Biochemist: The target is the ATP-dependent Clp protease adapter protein ClpS from Acidipropionibacterium jensenii: MSQPVDGPQAAEVLVGPRCSLPAGEPTAQRLEQHEPEWTTVVWDDPINLMSYVSRVFATYFGYPRPKAHELMIQVHNEGSAVVATGSREEMETAVSGMHSYGLWATLGRVGR

The starting nanobody, numbered sequentially along its chain, is: QVQLAETGGGLVQPGGARTLSCAASESVSSYLLIGWYRQAPGKPRELVAEIFGPGGIRYGDSLKGRFTISRDNAANTVNLQMNNLAPEDTALYYCNAIYPASGRAGEYWGQGTQVTVSS

Structure prediction before any mutation:
Amino acid sequence: MSQPVDGPQAAEVLVGPRCSLPAGEPTAQRLEQHEPEWTTVVWDDPINLMSYVSRVFATYFGYPRPKAHELMIQVHNEGSAVVATGSREEMETAVSGMHSYGLWATLGRVGR
Amino acid sequence: QVQLAETGGGLVQPGGARTLSCAASESVSSYLLIGWYRQAPGKPRELVAEIFGPGGIRYGDSLKGRFTISRDNAANTVNLQMNNLAPEDTALYYCNAIYPASGRAGEYWGQGTQVTVSS
Repeated sequence: MSQPVDGPQAAEVLVGPRCSLPAGEPTAQRLEQHEPEWTTVVWDDPINLMSYVSRVFATYFGYPRPKAHELMIQVHNEGSAVVATGSREEMETAVSGMHSYGLWATLGRVGR
Repeated sequence: QVQLAETGGGLVQPGGARTLSCAASESVSSYLLIGWYRQAPGKPRELVAEIFGPGGIRYGDSLKGRFTISRDNAANTVNLQMNNLAPEDTALYYCNAIYPASGRAGEYWGQGTQVTVSS
């Protein structure tokens, strides 16, 4: 694919506030280490039942039932919800997981 | 039309074991999920166990450890192995499934099979 589109020319900058610093490498190995940069976003879909969506979130992500329900309600009421955050690879895996359960999901970035 | 048929119920002594089977009209691997709920008289229906198409499994909170769900593609059934049964497990056990249909998924229930523990 490609993308039709190629990259967003708008390059957004995601400013990294701290980023303007010289890259020195791993300076930050400290750790924030695992600051999440990416998200898995699930979108509302008229084909799947709300009870199914909630059961997927509880099973795939291991969330307690109230949290899984709250996320499902957000998908339904707001059209989408961020259901997980983490590294790019983790979130790409989660997007593929949602697709395997038949849900519509995309990769996003924190802060957008 | 999706149809689900439960078998394996009956009377069992405390401490005993029993396997329930849900025969599905469509290939069991084509369901979004399929599983078991139970309802004792006067109580709400509760989840016992369910298995999703990709293989995820969820158990009801009070049943974990004694019950195991599995999918048997050759027999085209979803089975519930119940061990160490107690009188509190007496209930009507229903097969439940969500199946994709053109247009919109649907949820289906079997008629239930009674399991009675005891006496």

Structural biologist: All structures and binding effects here are computed, not measured in a laboratory.

Biochemist: Would L to Q at position 33, together with A to S at position 105, be a step backward for this binder?

Structural biologist: Yes, predicted binding worsens sharply. In the parent, CDR1's L33 rests against target Y52 and R55, while A105 in CDR3 forms a backbone hydrogen bond with target I47. The variant has no reliable pose. Making a greasy contact polar may be costly, but either substitution could be responsible.

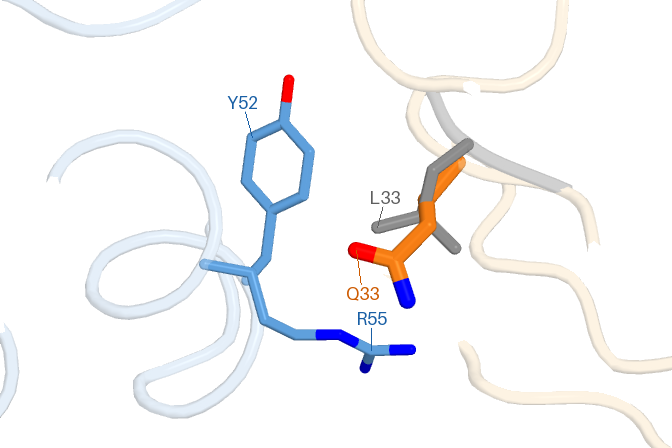
L to Q at binder position 33, overlaid on the parent's pose, with the old side chain gray, the new one orange and target Y52 and R55 blue. Only one of the repeated predictions is pictured each time, with dashes for its possible hydrogen bonds; the text follows the consensus of the predictions, so the two can differ.

Biochemist: Does L to H at position 32, with R to F at position 104, bring a gain in affinity?

Structural biologist: No, predicted affinity falls steeply. The parent's L32 lies against target Y52, and its R104 grazes target P46 and I47. With two new rings, the binder cannot be placed confidently, and their effects cannot be separated.

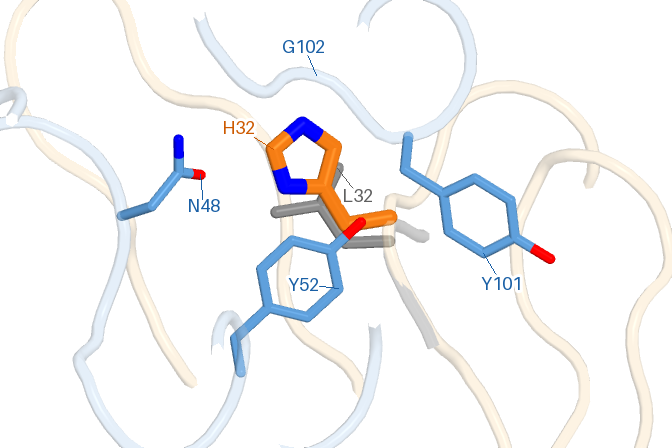
L to H at binder position 32, with target N48, Y52, Y101 and G102.

Biochemist: Does P to R at position 100 hurt binding?

Structural biologist: No, it is predicted to help. The CDR3 proline has no consistent contact, whereas arginine lies against I47 in a target loop. Its long hydrocarbon stem probably supplies the reach that proline lacks. This variant becomes the parent.

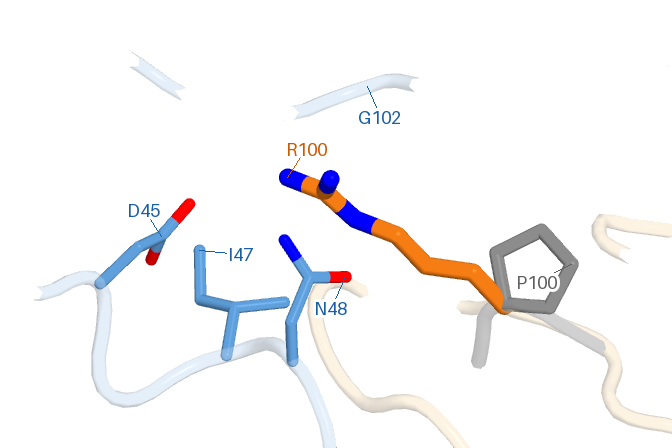
P to R at binder position 100, with the old binder overlaid on the new pose near target D45, I47, N48 and G102.

Biochemist: Would L to Q at position 32, alone, be a step backward?

Structural biologist: No, a predicted step forward. Glutamine keeps leucine's contact with target Y52 and adds a hydrogen bond to target N48. The site seems to suit a side chain that can both cover a ring and offer a polar tip. Q32 is carried forward.

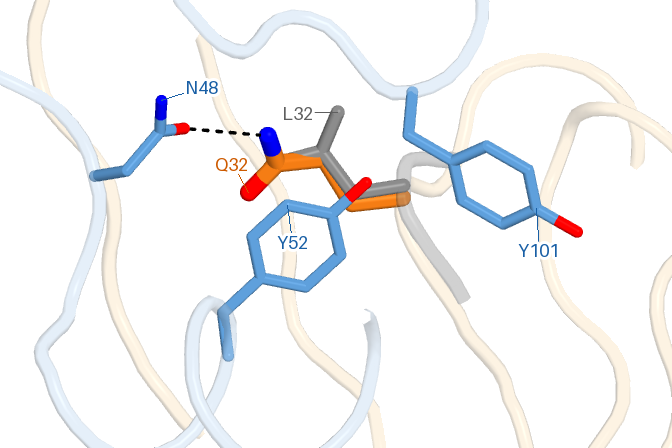
L to Q at binder position 32, with target N48, Y52 and Y101.

Biochemist: Is R to W at position 100 a gain-of-affinity substitution?

Structural biologist: No, it greatly reduces predicted affinity. In the current parent, R100 both touches target I47 and hydrogen-bonds to target N48. Tryptophan leaves no dependable pose. A rigid, bulky ring presumably cannot imitate arginine's flexible stem and polar end.

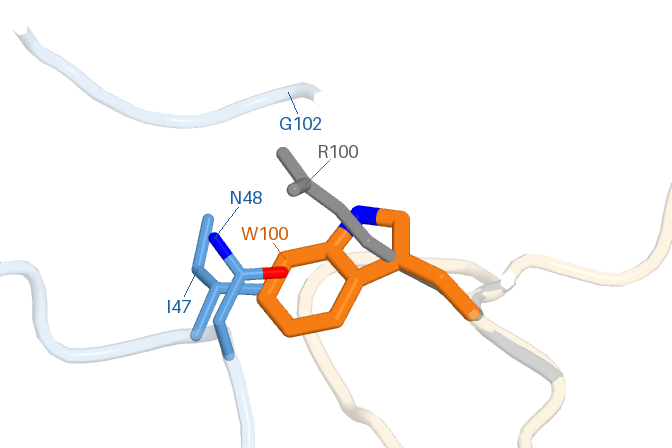
R to W at binder position 100, overlaid on the parent's pose beside target I47, N48 and G102.

Biochemist: Does R to E at position 58 hurt the binder?

Structural biologist: No, predicted binding is essentially unchanged. CDR2's R58 contacts target A58 and T59 but sits near the like-charged target R65. Glutamate forms a salt bridge with R65 and hydrogen-bonds to T59, while losing A58. Those attractive-looking contacts bring no net benefit, so the parent stays.

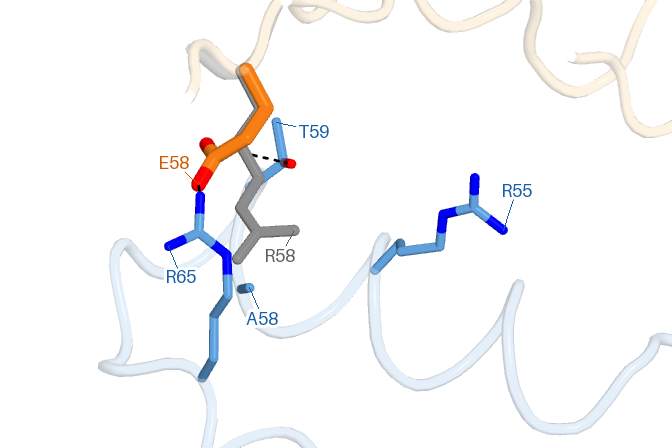
R to E at binder position 58, with target R55, A58, T59 and R65.

Biochemist: Would S to R at position 30, with R to G at position 58, set the binder back?

Structural biologist: No, the prediction improves. Neither residue at position 30 makes a lasting target contact. G58 only brushes target T59 and R65, and framework Y37 gains packing against target R55. Removing a bulky positive side chain may let the binder settle closer, though glutamate also relieves the repulsion without helping. Neither substitution can take sole credit, and both are kept.

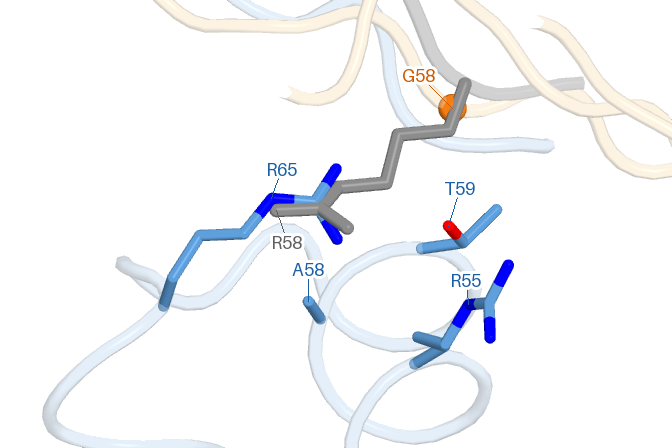
R to G at binder position 58, with target R55, A58, T59 and R65.

Biochemist: Does Y to V at position 59 raise affinity?

Structural biologist: No, predicted affinity stays about level. The backbone of CDR2's Y59 hydrogen-bonds to target R65. Valine loses that bond, while binder A105 picks up contact with target I47. Either the changes offset each other or neither matters much. The parent keeps Y59.

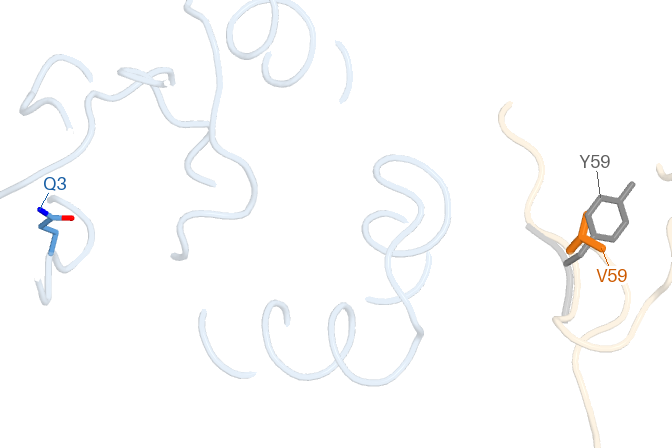
Y to V at binder position 59, with target Q3.

Biochemist: Does E to Q at position 50 hurt binding?

Structural biologist: Yes, badly, in the prediction. CDR2's E50 lies against target R55 and forms a salt bridge with it. Glutamine is nearly the same size but neutral, and only skims target R55 and T59. That points to the negative charge as the essential feature.

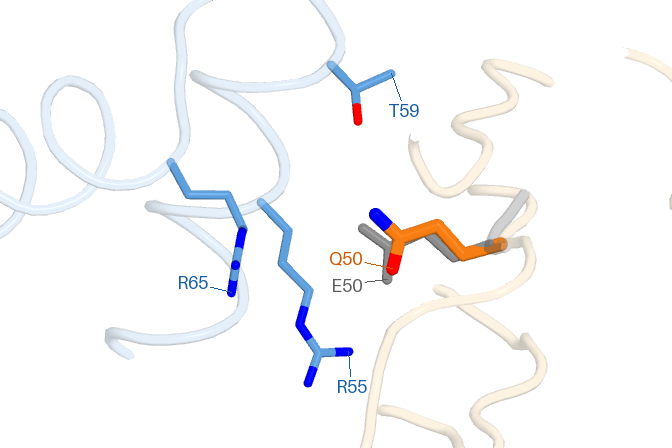
E to Q at binder position 50, with target R55, T59 and R65.

Biochemist: Would F to V at position 52 be a step backward?

Structural biologist: Yes, a large predicted one. F52 in CDR2 nestles among target Y52, R55, V56, T59 and Y101, all in helices. Valine retains the last three but loses Y52 and R55, and binder Y37 also loses its packing on R55. Hydrophobicity alone seems insufficient without the ring's breadth.

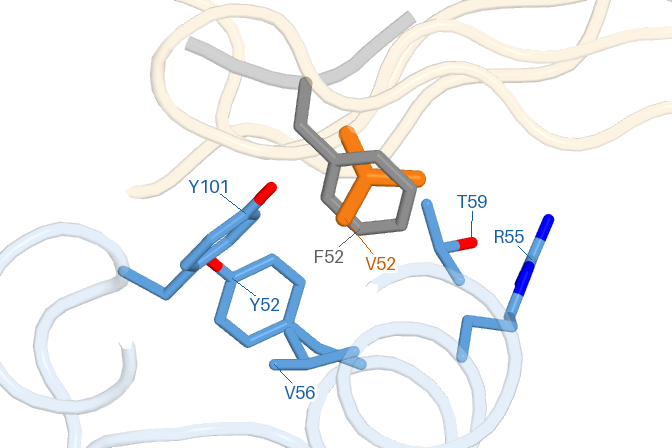
F to V at binder position 52, with target Y52, R55, V56, T59 and Y101.

Biochemist: Is Y to F at position 59 a gain-of-affinity substitution?

Structural biologist: No, computed affinity is much the same. Phenylalanine preserves the backbone hydrogen bond to target R65, which needs no hydroxyl. Taken with valine, this suggests the side chain matters little. The parent stands.

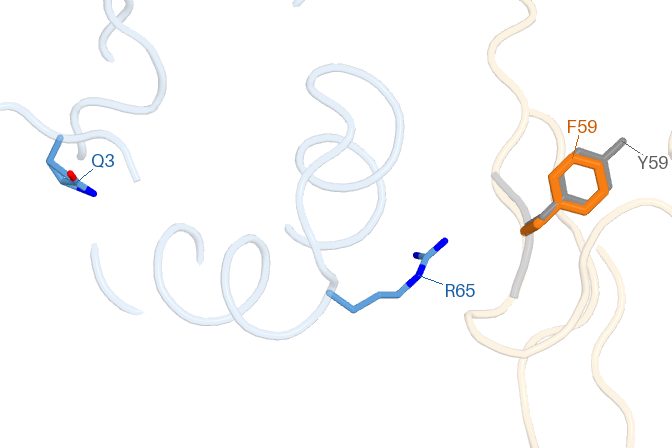
Y to F at binder position 59, with target Q3 and R65.

Biochemist: Does F to N at position 52, with R to L at position 104, hurt binding?

Structural biologist: Yes, it is predicted to hurt severely, and no convincing pose emerges. The parent's R104 only grazes target I47, whereas F52 fills a broad helical patch. Given the valine result, a small polar asparagine is the likelier cause, although leucine may contribute.

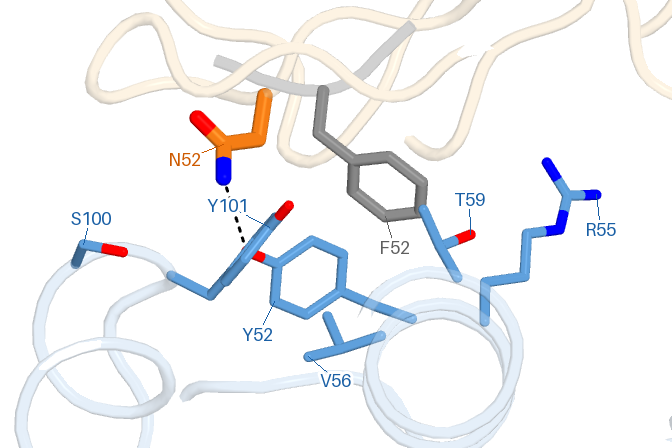
F to N at binder position 52, with target Y52, R55, V56, T59, S100 and Y101.

Biochemist: Would G to R at position 56 be a step backward?

Structural biologist: Yes, predicted binding worsens. This CDR2 glycine lightly touches target T59 and Y101. Arginine rests on target T59 and Y60 and hydrogen-bonds to the Y60 backbone, so the contacts don't explain the decline. Perhaps the loop needs glycine's backbone freedom.

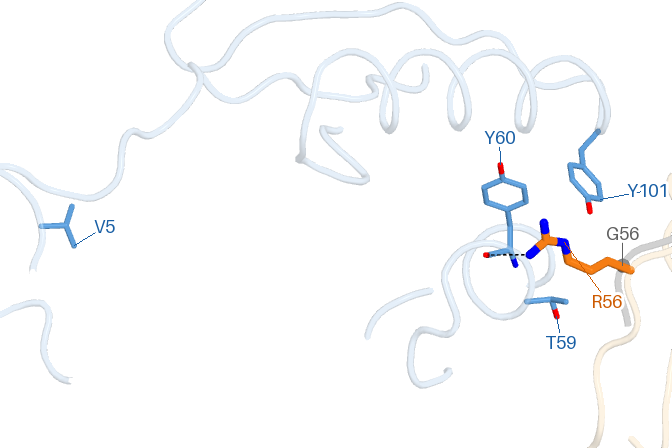
G to R at binder position 56, with target V5, T59, Y60 and Y101.

Biochemist: Does P to N at position 54 improve affinity?

Structural biologist: No, it is predicted to hold about steady. CDR2's P54 sits against target S100 and Y101. Asparagine keeps the Y101 contact and hydrogen-bonds to S100, while binder E107 gains a hydrogen bond to target S51. It looks like an even trade, and proline stays.

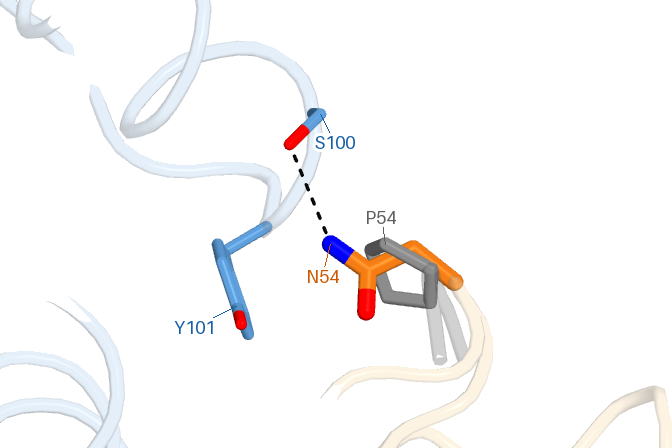
P to N at binder position 54, with target S100 and Y101.

Biochemist: Does P to G at position 54 hurt binding?

Structural biologist: Yes, modelled binding is weaker. Glycine keeps no stable contact with target S100 or Y101. Since asparagine is tolerated, the position probably needs a side chain that reaches them more than it needs proline's rigidity.

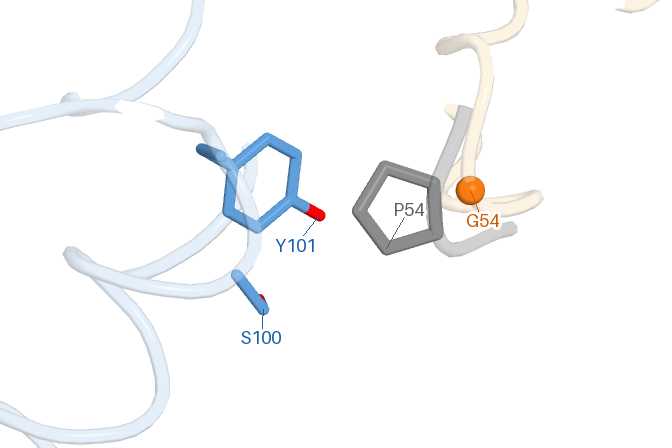
P to G at binder position 54, with target S100 and Y101.

Biochemist: Would E to W at position 50, with P to V at position 54, be a step backward?

Structural biologist: Yes, predicted binding is far poorer. Tryptophan touches target R55 and hydrogen-bonds to target T59, but the salt bridge is gone. Valine keeps target Y101 and loses S100. Binder Y37 also loses its packing on R55, N96 its hydrogen bond to R55, and A105 its contact with target L49. Losing the charge fits the glutamine result, but added bulk and the valine may share the blame.

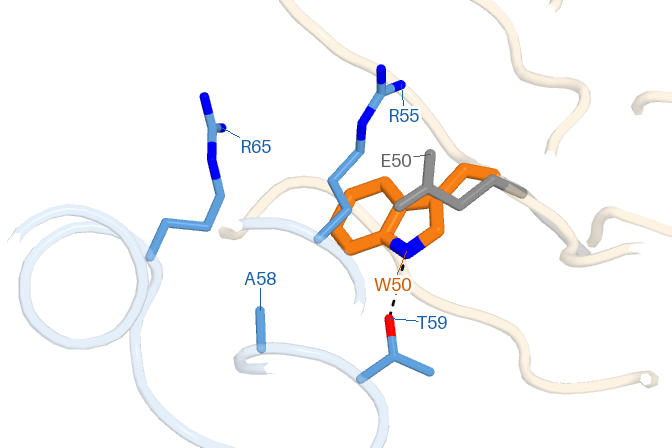
E to W at binder position 50, with target R55, A58, T59 and R65.

Biochemist: Is G to D at position 55 a gain-of-affinity substitution?

Structural biologist: No, it sharply reduces predicted affinity. Neither residue has a persistent target contact, so contacts offer no explanation. Aspartate may distort the CDR2 turn that presents the binder's F52 and P54.

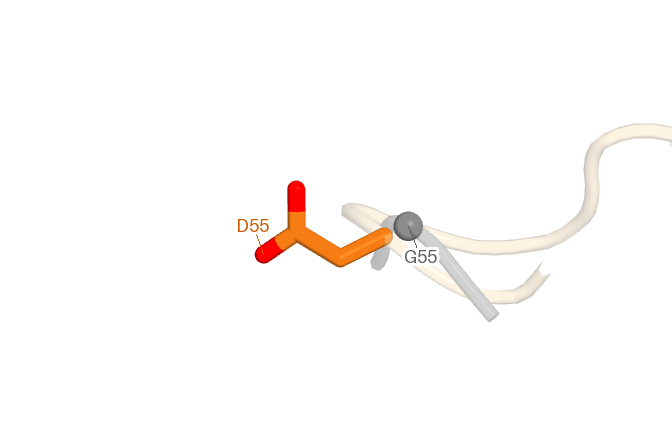
G to D at binder position 55, with no target residue close enough to be drawn.

Biochemist: Which design comes out best overall?

Structural biologist: The one carrying S to R at position 30, L to Q at position 32, R to G at position 58 and P to R at position 100. It is predicted to bind far better than the start, with a confidently modelled interface.

Its sequence is: QVQLAETGGGLVQPGGARTLSCAASESVSRYQLIGWYRQAPGKPRELVAEIFGPGGIGYGDSLKGRFTISRDNAANTVNLQMNNLAPEDTALYYCNAIYRASGRAGEYWGQGTQVTVSS

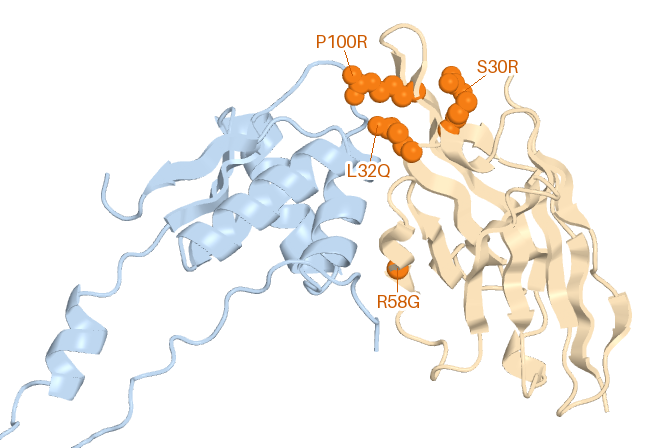
The whole final complex, with the target pale blue, the binder pale orange and side chains that differ from the start as orange spheres.

Biochemist: What does this target want from a binder?

Structural biologist: The predictions favor surrounding target R55 with salt bridges from binder E50 and E107 and hydrogen bonds from Y37 and N96. Of those, only E50 is varied, and its charge appears essential. They also favor a broad aromatic at binder position 52 to cover the helical patch, and a side chain at 54 that reaches target S100 and Y101. Binder L33, I98 and A105 supply nonpolar contacts around target Y52 and L49, though none is changed alone.

Toward the target's I47 and N48 loop, they favor flexible side chains with polar tips, namely binder Q32 and R100. Binder position 59 is tolerant, and glycine at 58 is favored in company with R30.

They argue against neutralizing the binder's E50, shrinking F52, putting glycine at 54 or tryptophan at 100, and replacing the glycines at 55 and 56, at least with charged residues. Extra hydrogen bonds or salt bridges do not by themselves guarantee better predicted binding.